# Shaping a minibinder against a putative amidohydrolase

The target was a putative amidohydrolase from the Terrabacteria group, possibly a single domain of the full protein. Its binding site lay mainly along β-strands near the two ends of the chain, with neighboring loops and a helix.

Target sequence: MRQPLSLAVAQPWCVGLDVASNVRAHAQAVRAAGARVVVFPELSLTGYELDAPAVATDDPRLAQLEVACAETGSIALVGAPVADQRGRAYIAMLAVDGTRTTVAYRKMWLGTAELERFSPGEEPGSLEVDGWRLGLAIRKDTGVASHSTDTAALGIDAYVAGTVKAASEAPTQRGGPGGSPPNTACGSRWPASPGRRAGASNTPRAGPASAMPPAGSSPKRAPNPATSRGRCFVEAPSAPRVSAESVPSQCRVSAE

Starting binder, 63 residues: MSEEELRREIVVHVREEDGRVHVIRLERRRRAAPGGILEVSTLIEEEMTREEAEAYVREVERL

Modelled complex:
């Protein structure tokens, strides 16, 4: 049997475009969590700005986060824009441990505004940690049934996602003249005017402000301002929930 | 006393492989912490009999 795996979901206060400040906030969250894996929201490292420059995996600003991960024995899964050698940009989840940073996963399902700059990732991703296989996802991916199915086919034990933070959890430090107003929808200054950020699904405007889920409807976007939040979550959606296919139906154990 | 308690949640998956029953559970707690809100979870695997797994899930469903 495998040793238990600790995971934390963190929603740090971030400042748009101010990577150095955001790295400090991520490092603080890693130390506070003390967990083996710490998951951060979509684009958290750049303060949730679609226009932020790509972050190289060898960016010296990541050093403080790598140090925090070394101190705690953690892997941080952080959101950032990245670019490939051809200059194509992706919305990515970086894996930062005590020695290096790698691109762990590139978001496969993008919204209209995201497609103006970003390319879709080409394959589902997973991460092995201490004998556990974690399937990786970023916000809109979690609303696409084929993403869950295709990621589960990798043989995962849990489905781990960086999403958009709820607004009520998101006072952020102003980073500079280019900083957006505090975005109350994520654990940072996620832009209050998400039209250009629209992931395909429920960014305002570009769509989704008018398409914002009704009050109380979506856990990923709690509808009233006090509870509106994006989230990182951990779940084992593809662990077979066959609560005993051979058990009589009145004894089935899953939510049936 | 700070009464913002983290909510504790338990999510259970039952998996049967090679005639053995594995229960994979995820325990979640939310807590406030410097630098933002944290949710802390633990993935735990336990091997048990089918009867034990069914009883465990019933117990969890009562929580």
């Amino acid at each position: 049997m495998r040793q238990p795996l600790s995971l934390a979901v963190a929603q740090p206060w971030c400042v748009g475009l101010d990577v150095a400040s955001n790295v400090r906030a991520h490092a603080q969250a890693v130390r506070a969590a003390g967990a083996r894996v710490v998951v951060f929201p979509e684009l958290s490292l750049t303060g949730y700005e679609l226009d932020a420059p790509a972050v190289a995996t060898d960016d010296p600003r990541l050093a403080q986060l790598e140090v925090a991960c070394a101190e705690t024995g953690s892997i941080a899964l952080v959101g950032a824009p990245v670019a490939d050698q051809r200059g194509r940009a992706y919305i990515a989840m970086l894996a930062v441990d005590g020695t290096r940073t790698t691109v762990a996963y590139r978001k496969m399902w993008l919204g209209t505004a995201e497609l103006e700059r970003f390319s879709p990732g080409e394959e589902p991703g997973s991460l092995e940690v201490d004998g556990w296989r974690l399937g990786l996802a970023i916000r809109k991916d979690t609303g696409v049934a084929s993403h869950s199915t295709d990621t589960a086919a990798l043989g995962i034990d849990a489905y781990v996602a960086g999403t958009v933070k709820a607004a009520s959890e998101a006072p952020t430090q102003r980073g500079g003249p280019g900083g957006s107003p505090p975005n109350t929808a994520c654990g940072s200054r996620w832009p209050a005017s998400p039209g250009r950020r629209a992931g395909a699904s429920n960014t305002p405007r570009a769509g989704p402000a008018s398409a914002m889920p009704p009050a109380g409807s979506s856990p990923k976007r709690a509808p009233n301002p006090a509870t509106s939040r994006g989230r990182c979550f951990v779940e084992a959606p593809s662990a077979p929930r066959v609560s005993a296919e051979s058990v009589p139906s009145q004894c089935r154990v899953s939510a049936e | 006393m700070s009464e913002e308690e983290l909510r504790r949640e338990i999510v259970v998956h039952v998996r049967e492989e090679d005639g053995r029953v594995h229960v994979i559970r995820l325990e979640r707690r939310r807590r406030a912490a410097p630098g933002g809100i944290l949710e802390v979870s633990t993935l735990i695997e336990e091997e048990m009999t089918r009867e034990e797994a069914e009883a465990y899930v019933r117990e969890v469903e009562r929580l």

All structures and binding effects described here were predicted by computation, not measured in a laboratory.

At the start, the binder's third strand paired with the target backbone between Leu5 and Gln11. Binder Leu43 rested against target Leu5, Leu7, Trp132 and Ala158, while binder Glu45 formed a salt bridge with target Arg2. Each variant made replacements in the working design, meaning the best binder so far, and was compared with it.

## Across the binder's sheet

Bearing the replacements isoleucine 24 to asparagine, isoleucine 37 to tyrosine and threonine 42 to isoleucine, the binder was predicted to bind less strongly. On the second strand, position 24 lost a faint contact with target Trp132. On the third, position 37 lost its backbone hydrogen bond to target Gln11, while position 42 stayed marginal. Frayed strand pairing may have contributed, and the variant was dropped.

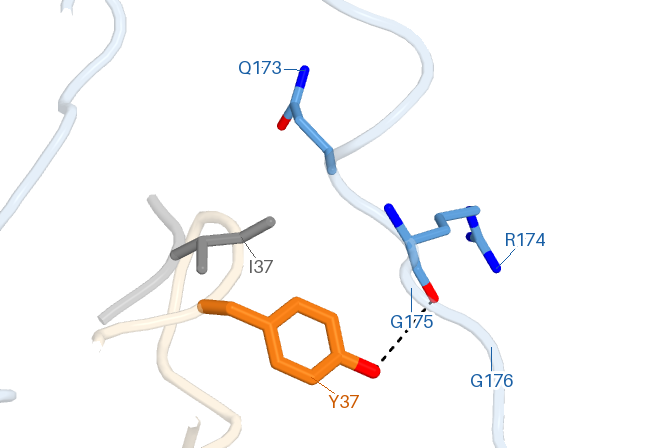
Isoleucine 37 (gray) to tyrosine (orange), with the old binder laid onto the new pose and target Gln173 to Gly176 in blue. Each close-up shows one of several predicted models, with close polar atoms joined by dashes; the text goes by what most predictions agree on, which may be fewer bonds.

With histidine 13 to valine, valine 14 to tyrosine and arginine 50 to tyrosine in place, predicted binding was plausibly about the same. Tyr14, on the first strand, gained packing and a backbone hydrogen bond with target Val242, and Tyr50, on the helix, hydrogen-bonded to target Glu245. Binder Ile37 lost its bond to target Gln11, perhaps offsetting these gains. None was kept.

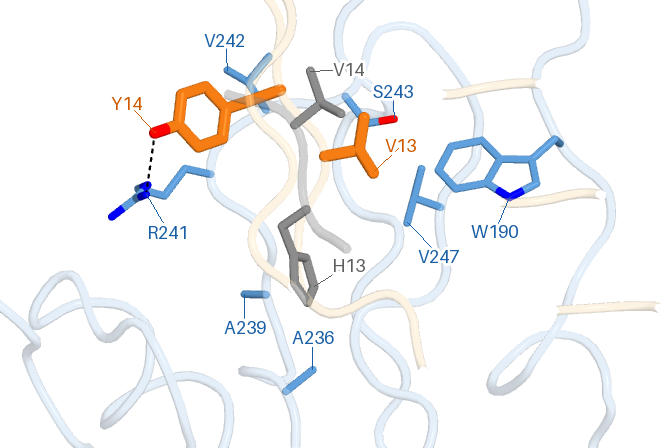
Histidine 13 to valine and valine 14 to tyrosine, with target Ala239, Arg241 and Val242.

If lysine was the only new residue, through arginine 15 to lysine, the binder was expected to hold about as strongly. This first-strand arginine had formed a salt bridge with target Asp157 but also sat near the positive target Arg2. Lysine kept neither interaction, so the lost attraction and relieved repulsion may have cancelled. Arginine stayed.

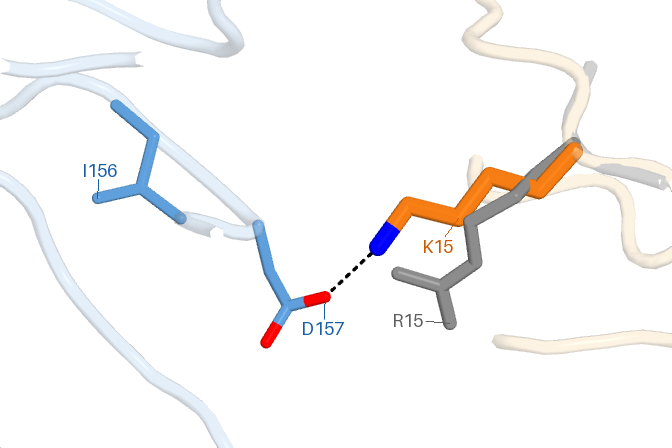
Arginine 15 to lysine, overlaid in the new pose, with target Ile156 and Asp157.

## The third strand and the patch around target Trp132

With arginine 28 to tyrosine, isoleucine 37 to glutamine and glutamate 45 to alanine, the binder fell far below the working design in predicted binding. Positions 28 and 37 lost their hydrogen bonds to the backbones of target Val234 and Gln11, respectively, and binder Leu26 left Val234. Ala45 still met target Trp132 but had no charge to pair with target Arg2. The losses could not be separated, and the variant was discarded.

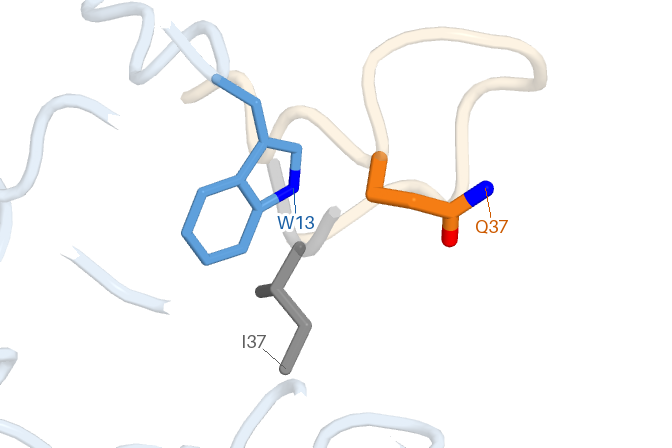
Isoleucine 37 to glutamine, overlaid in the new pose, with target Trp13.

Modeling suggested that, upon arginine 28 to lysine, leucine 43 to tyrosine and glutamate 45 to aspartate, the binder roughly retained its affinity. The second strand again let go of target Val234, so that contact seemed dispensable here. Tyr43 kept its backbone pairing and packed against target Trp132 and Ala158, though no longer Leu5 or Leu7. Asp45, shorter but still negative, preserved the salt bridge. The working design was unchanged.

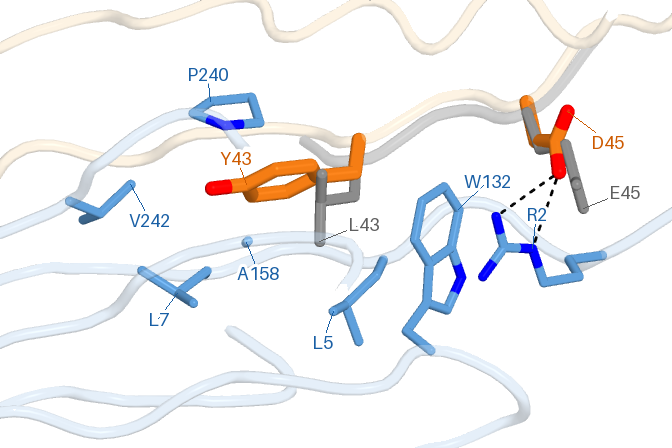
Leucine 43 to tyrosine and glutamate 45 to aspartate, overlaid in the new pose, with target Arg2, Leu5, Leu7, Trp132 and Ala158.

The change of leucine 43 to lysine seemed to hurt predicted binding severely and was rejected. No reliable placement of the binder emerged, so its new contacts were unknown. Leucine had occupied a nonpolar patch, where a charged amine would probably shed water without finding a compensating partner.

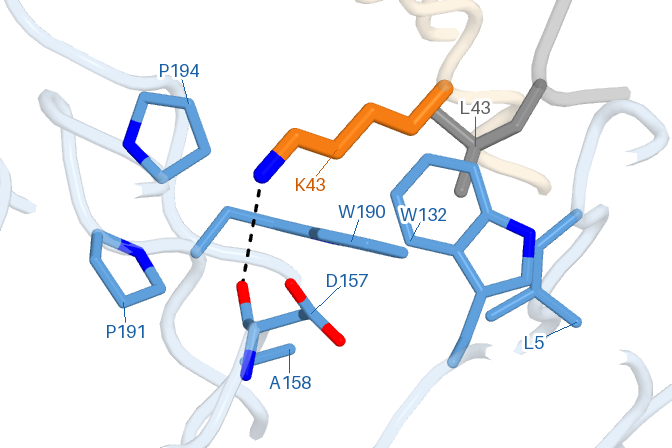
Leucine 43 to lysine, with target Leu5, Trp132, Asp157 and Ala158.

Bearing glutamate 45 to glycine, the binder was predicted to bind less strongly. The salt bridge to target Arg2 vanished, and packing on target Trp132 dwindled to a graze. Glycine's flexibility may also have loosened the strand. A new contact between binder Ile44 and target Pro4 apparently did not compensate, and glutamate stayed.

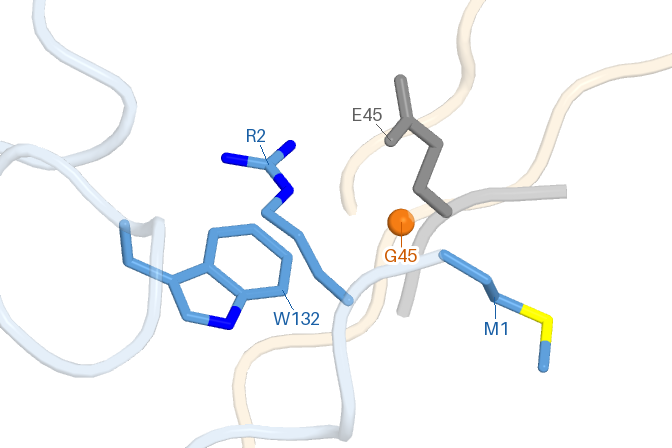
Glutamate 45 to glycine, with target Met1, Arg2 and Trp132.

With histidine 13 to methionine, leucine 43 to valine and valine 57 to tryptophan, the modeled binder plausibly bound worse. The shorter Val43 reached target Leu7 and Trp132 but stopped packing against Leu5 and Ala158. On the helix, position 57 lost touch with target Val253. Either loss of nonpolar contact could have mattered, and the variant was set aside.

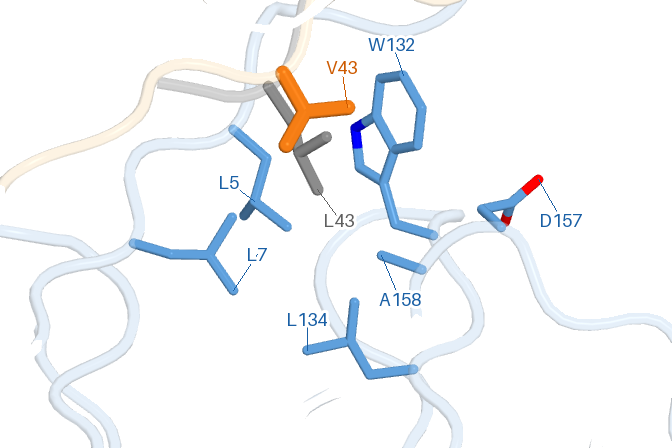
Leucine 43 to valine, with target Leu5, Leu7, Trp132 and Ala158.

## Along the first and third strands

If edited by valine 14 to leucine, the binder was expected to bind about as strongly. Valine had only brushed target Pro240, Val242 and Val253, and leucine found no lasting partner, so little seemed at stake. Valine was retained.

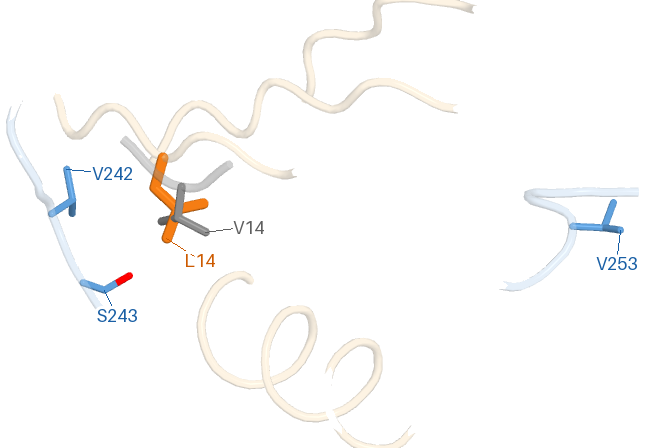
Valine 14 to leucine, with target Val242, Ser243 and Val253.

With isoleucine 37 to leucine, isoleucine 44 to valine and glutamate 46 to arginine, the binder was predicted to underperform the working design. Val44 settled against target Pro4, while position 46 lost a glancing contact with target Met1. Position 37 again lost its bond to target Gln11. Isoleucine's β-branched shape favors strands and may have supported that pairing. These replacements were not adopted.

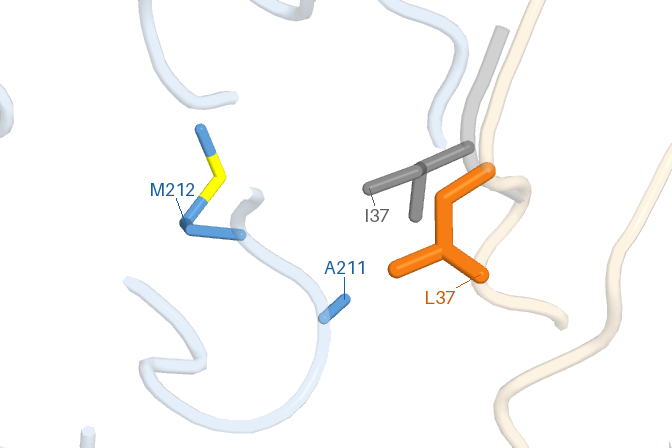
Isoleucine 37 to leucine, overlaid in the new pose, with target Ala211 and Met212.

Modeling suggested that, upon histidine 13 to tyrosine, serine 41 to alanine and isoleucine 44 to threonine, the binder gained affinity. It took a different pose. Tyr13 had no stable partner where histidine had grazed target Ala239, Ala41 kept the backbone bond to target Leu7, and Thr44 packed against target Pro4, which isoleucine had only skimmed. Alanine may have suited the nonpolar Leu7 better than serine, but no replacement could be credited alone. This variant became the working design.

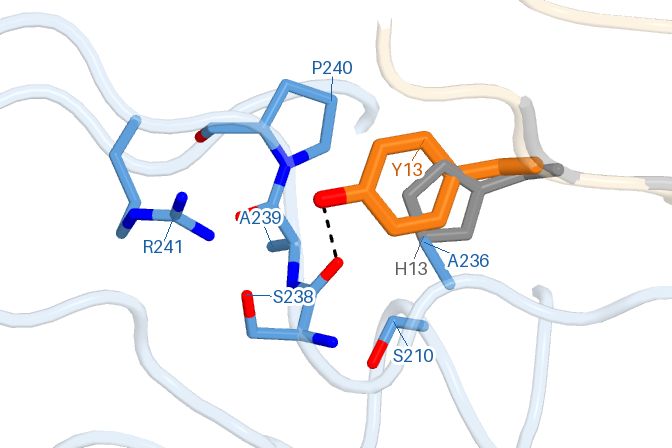
Histidine 13 to tyrosine, overlaid in the new pose, with target Ala236, Ser238, Ala239 and Pro240.

The change of tyrosine 13 to arginine seemed to help predicted binding. Unlike tyrosine, arginine hydrogen-bonded to the backbone of target Ile156 and lay against target Pro237 and Gln250. Its long stem and hydrogen-donating tip probably helped secure the first strand, although the pose also changed again. Arg13 was carried forward.

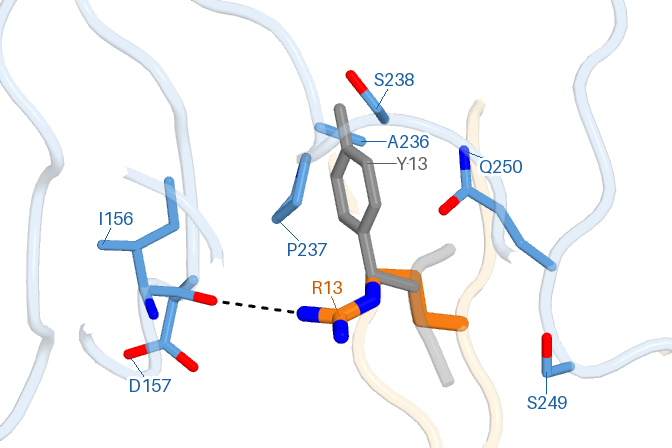
Tyrosine 13 to arginine, with target Ile156, Pro237 and Gln250.

## The sheet and the target's terminal segments

Bearing isoleucine 10 to histidine, leucine 26 to methionine and arginine 28 to lysine, the binder was predicted to bind less strongly. Met26 added contact with target Ala158, but Lys28 lacked the salt bridge that arginine now made with target Glu235. Binder positions 10 and 14 also lost backbone bonds to target Val253 and Ser249. These losses probably outweighed the added packing, and the variant was dropped.

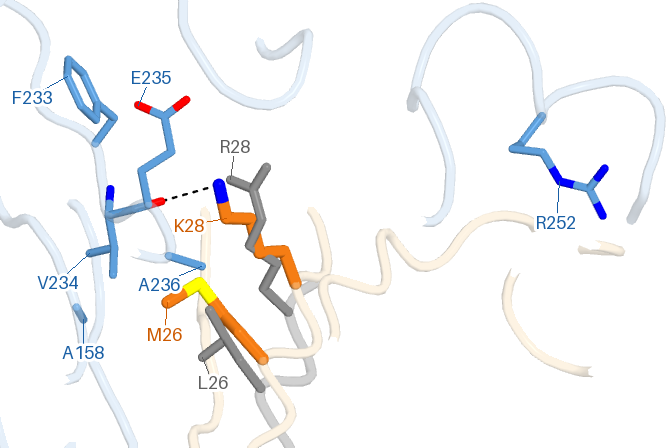
Leucine 26 to methionine and arginine 28 to lysine, with target Ala158, Val234, Glu235 and Arg252.

With leucine 43 to phenylalanine in place, computed binding was plausibly weaker. The ring kept leucine's partners and added target Ala158, but the binder shifted. Its Val11, Val12 and Arg13 lost contacts with target Gln250, Cys251 and Pro237, respectively. In this pose, extra bulk on the third strand apparently came at the first strand's expense. Leucine stayed.

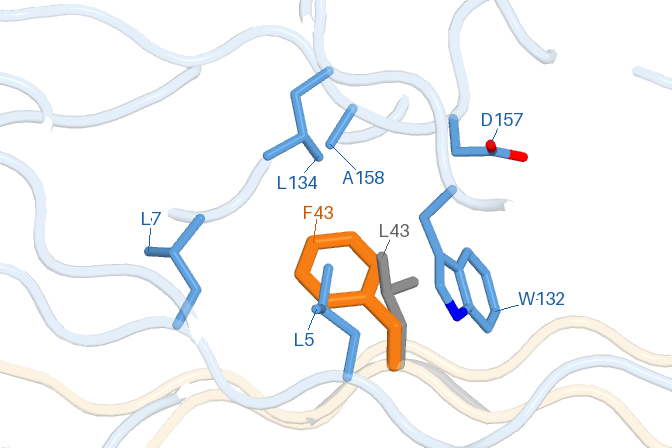
Leucine 43 to phenylalanine, overlaid in the new pose, with target Leu5, Leu7, Trp132 and Ala158.

If given isoleucine 24 to tyrosine, glutamate 39 to tyrosine and glutamate 46 to histidine, the binder was expected to bind less strongly. Tyr39 preserved the contacts with target Val9, and His46 remained peripheral. Tyr24 lost isoleucine's packing against target Trp132, perhaps because the ring fitted poorly. Binder Val14 and Leu26 also parted from target Ser249 and Ala236, respectively. The variant was not kept.

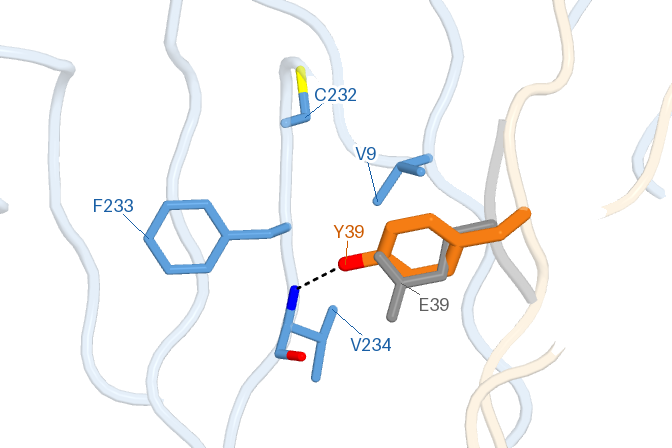
Glutamate 39 to tyrosine, with target Val9, Cys232, Phe233 and Val234.

With valine 11 to glutamine, the binder roughly matched the working design in predicted binding. Valine had touched target Ala236, Gln250 and Arg252, whereas glutamine lay against target Glu235 and Ala236 and hydrogen-bonded to the latter's backbone. Binder Arg8, Ile10 and Val12 lost their strand pairing, so the contacts did not fully explain the even result. Valine remained.

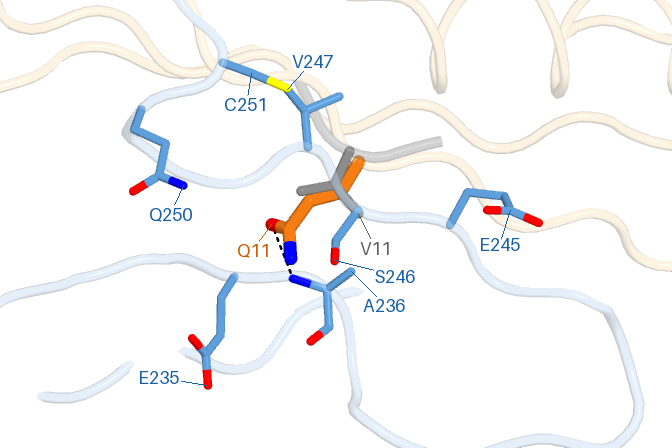
Valine 11 to glutamine, with target Glu235, Ala236 and Gln250.

## The whole interface

The best design carried histidine 13 to arginine, serine 41 to alanine and isoleucine 44 to threonine. It was predicted to bind far better than the start, with a confidently modeled interface.

Final sequence: MSEEELRREIVVRVREEDGRVHVIRLERRRRAAPGGILEVATLTEEEMTREEAEAYVREVERL

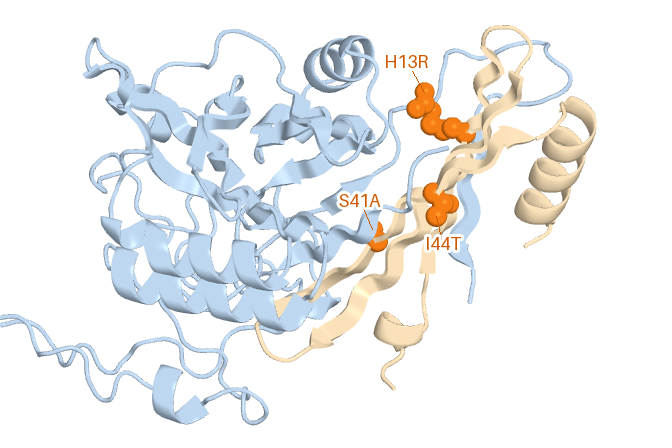
The final complex, with the target pale blue, the binder pale orange and side chains that differ from the start as orange spheres.

The predictions favored a binder that paired with both ends of the target chain, its third strand along target Leu5 to Gln11 and its first along target Ser249 to Ala255. On the third strand, they favored a medium-sized nonpolar leucine at 43 and an acidic residue at 45, facing target Arg2. Ile37, which ended against target Ala10, Ala29 and Ala33, looked worth keeping, as did the small Ala41 and β-branched Thr44, though none was tested alone.

On the first strand, the clearest preference was for a long hydrogen-bond donor, arginine, at 13. On the second, nonpolar Ile24 and Leu26 met target Trp132 and Val234, and Arg28 paired with target Glu235, although these too were changed only in groups. The predictions argued most sharply against lysine at binder position 43, and also against removing the acidic side chain at 45 or adding bulk that gained local packing while displacing the first strand.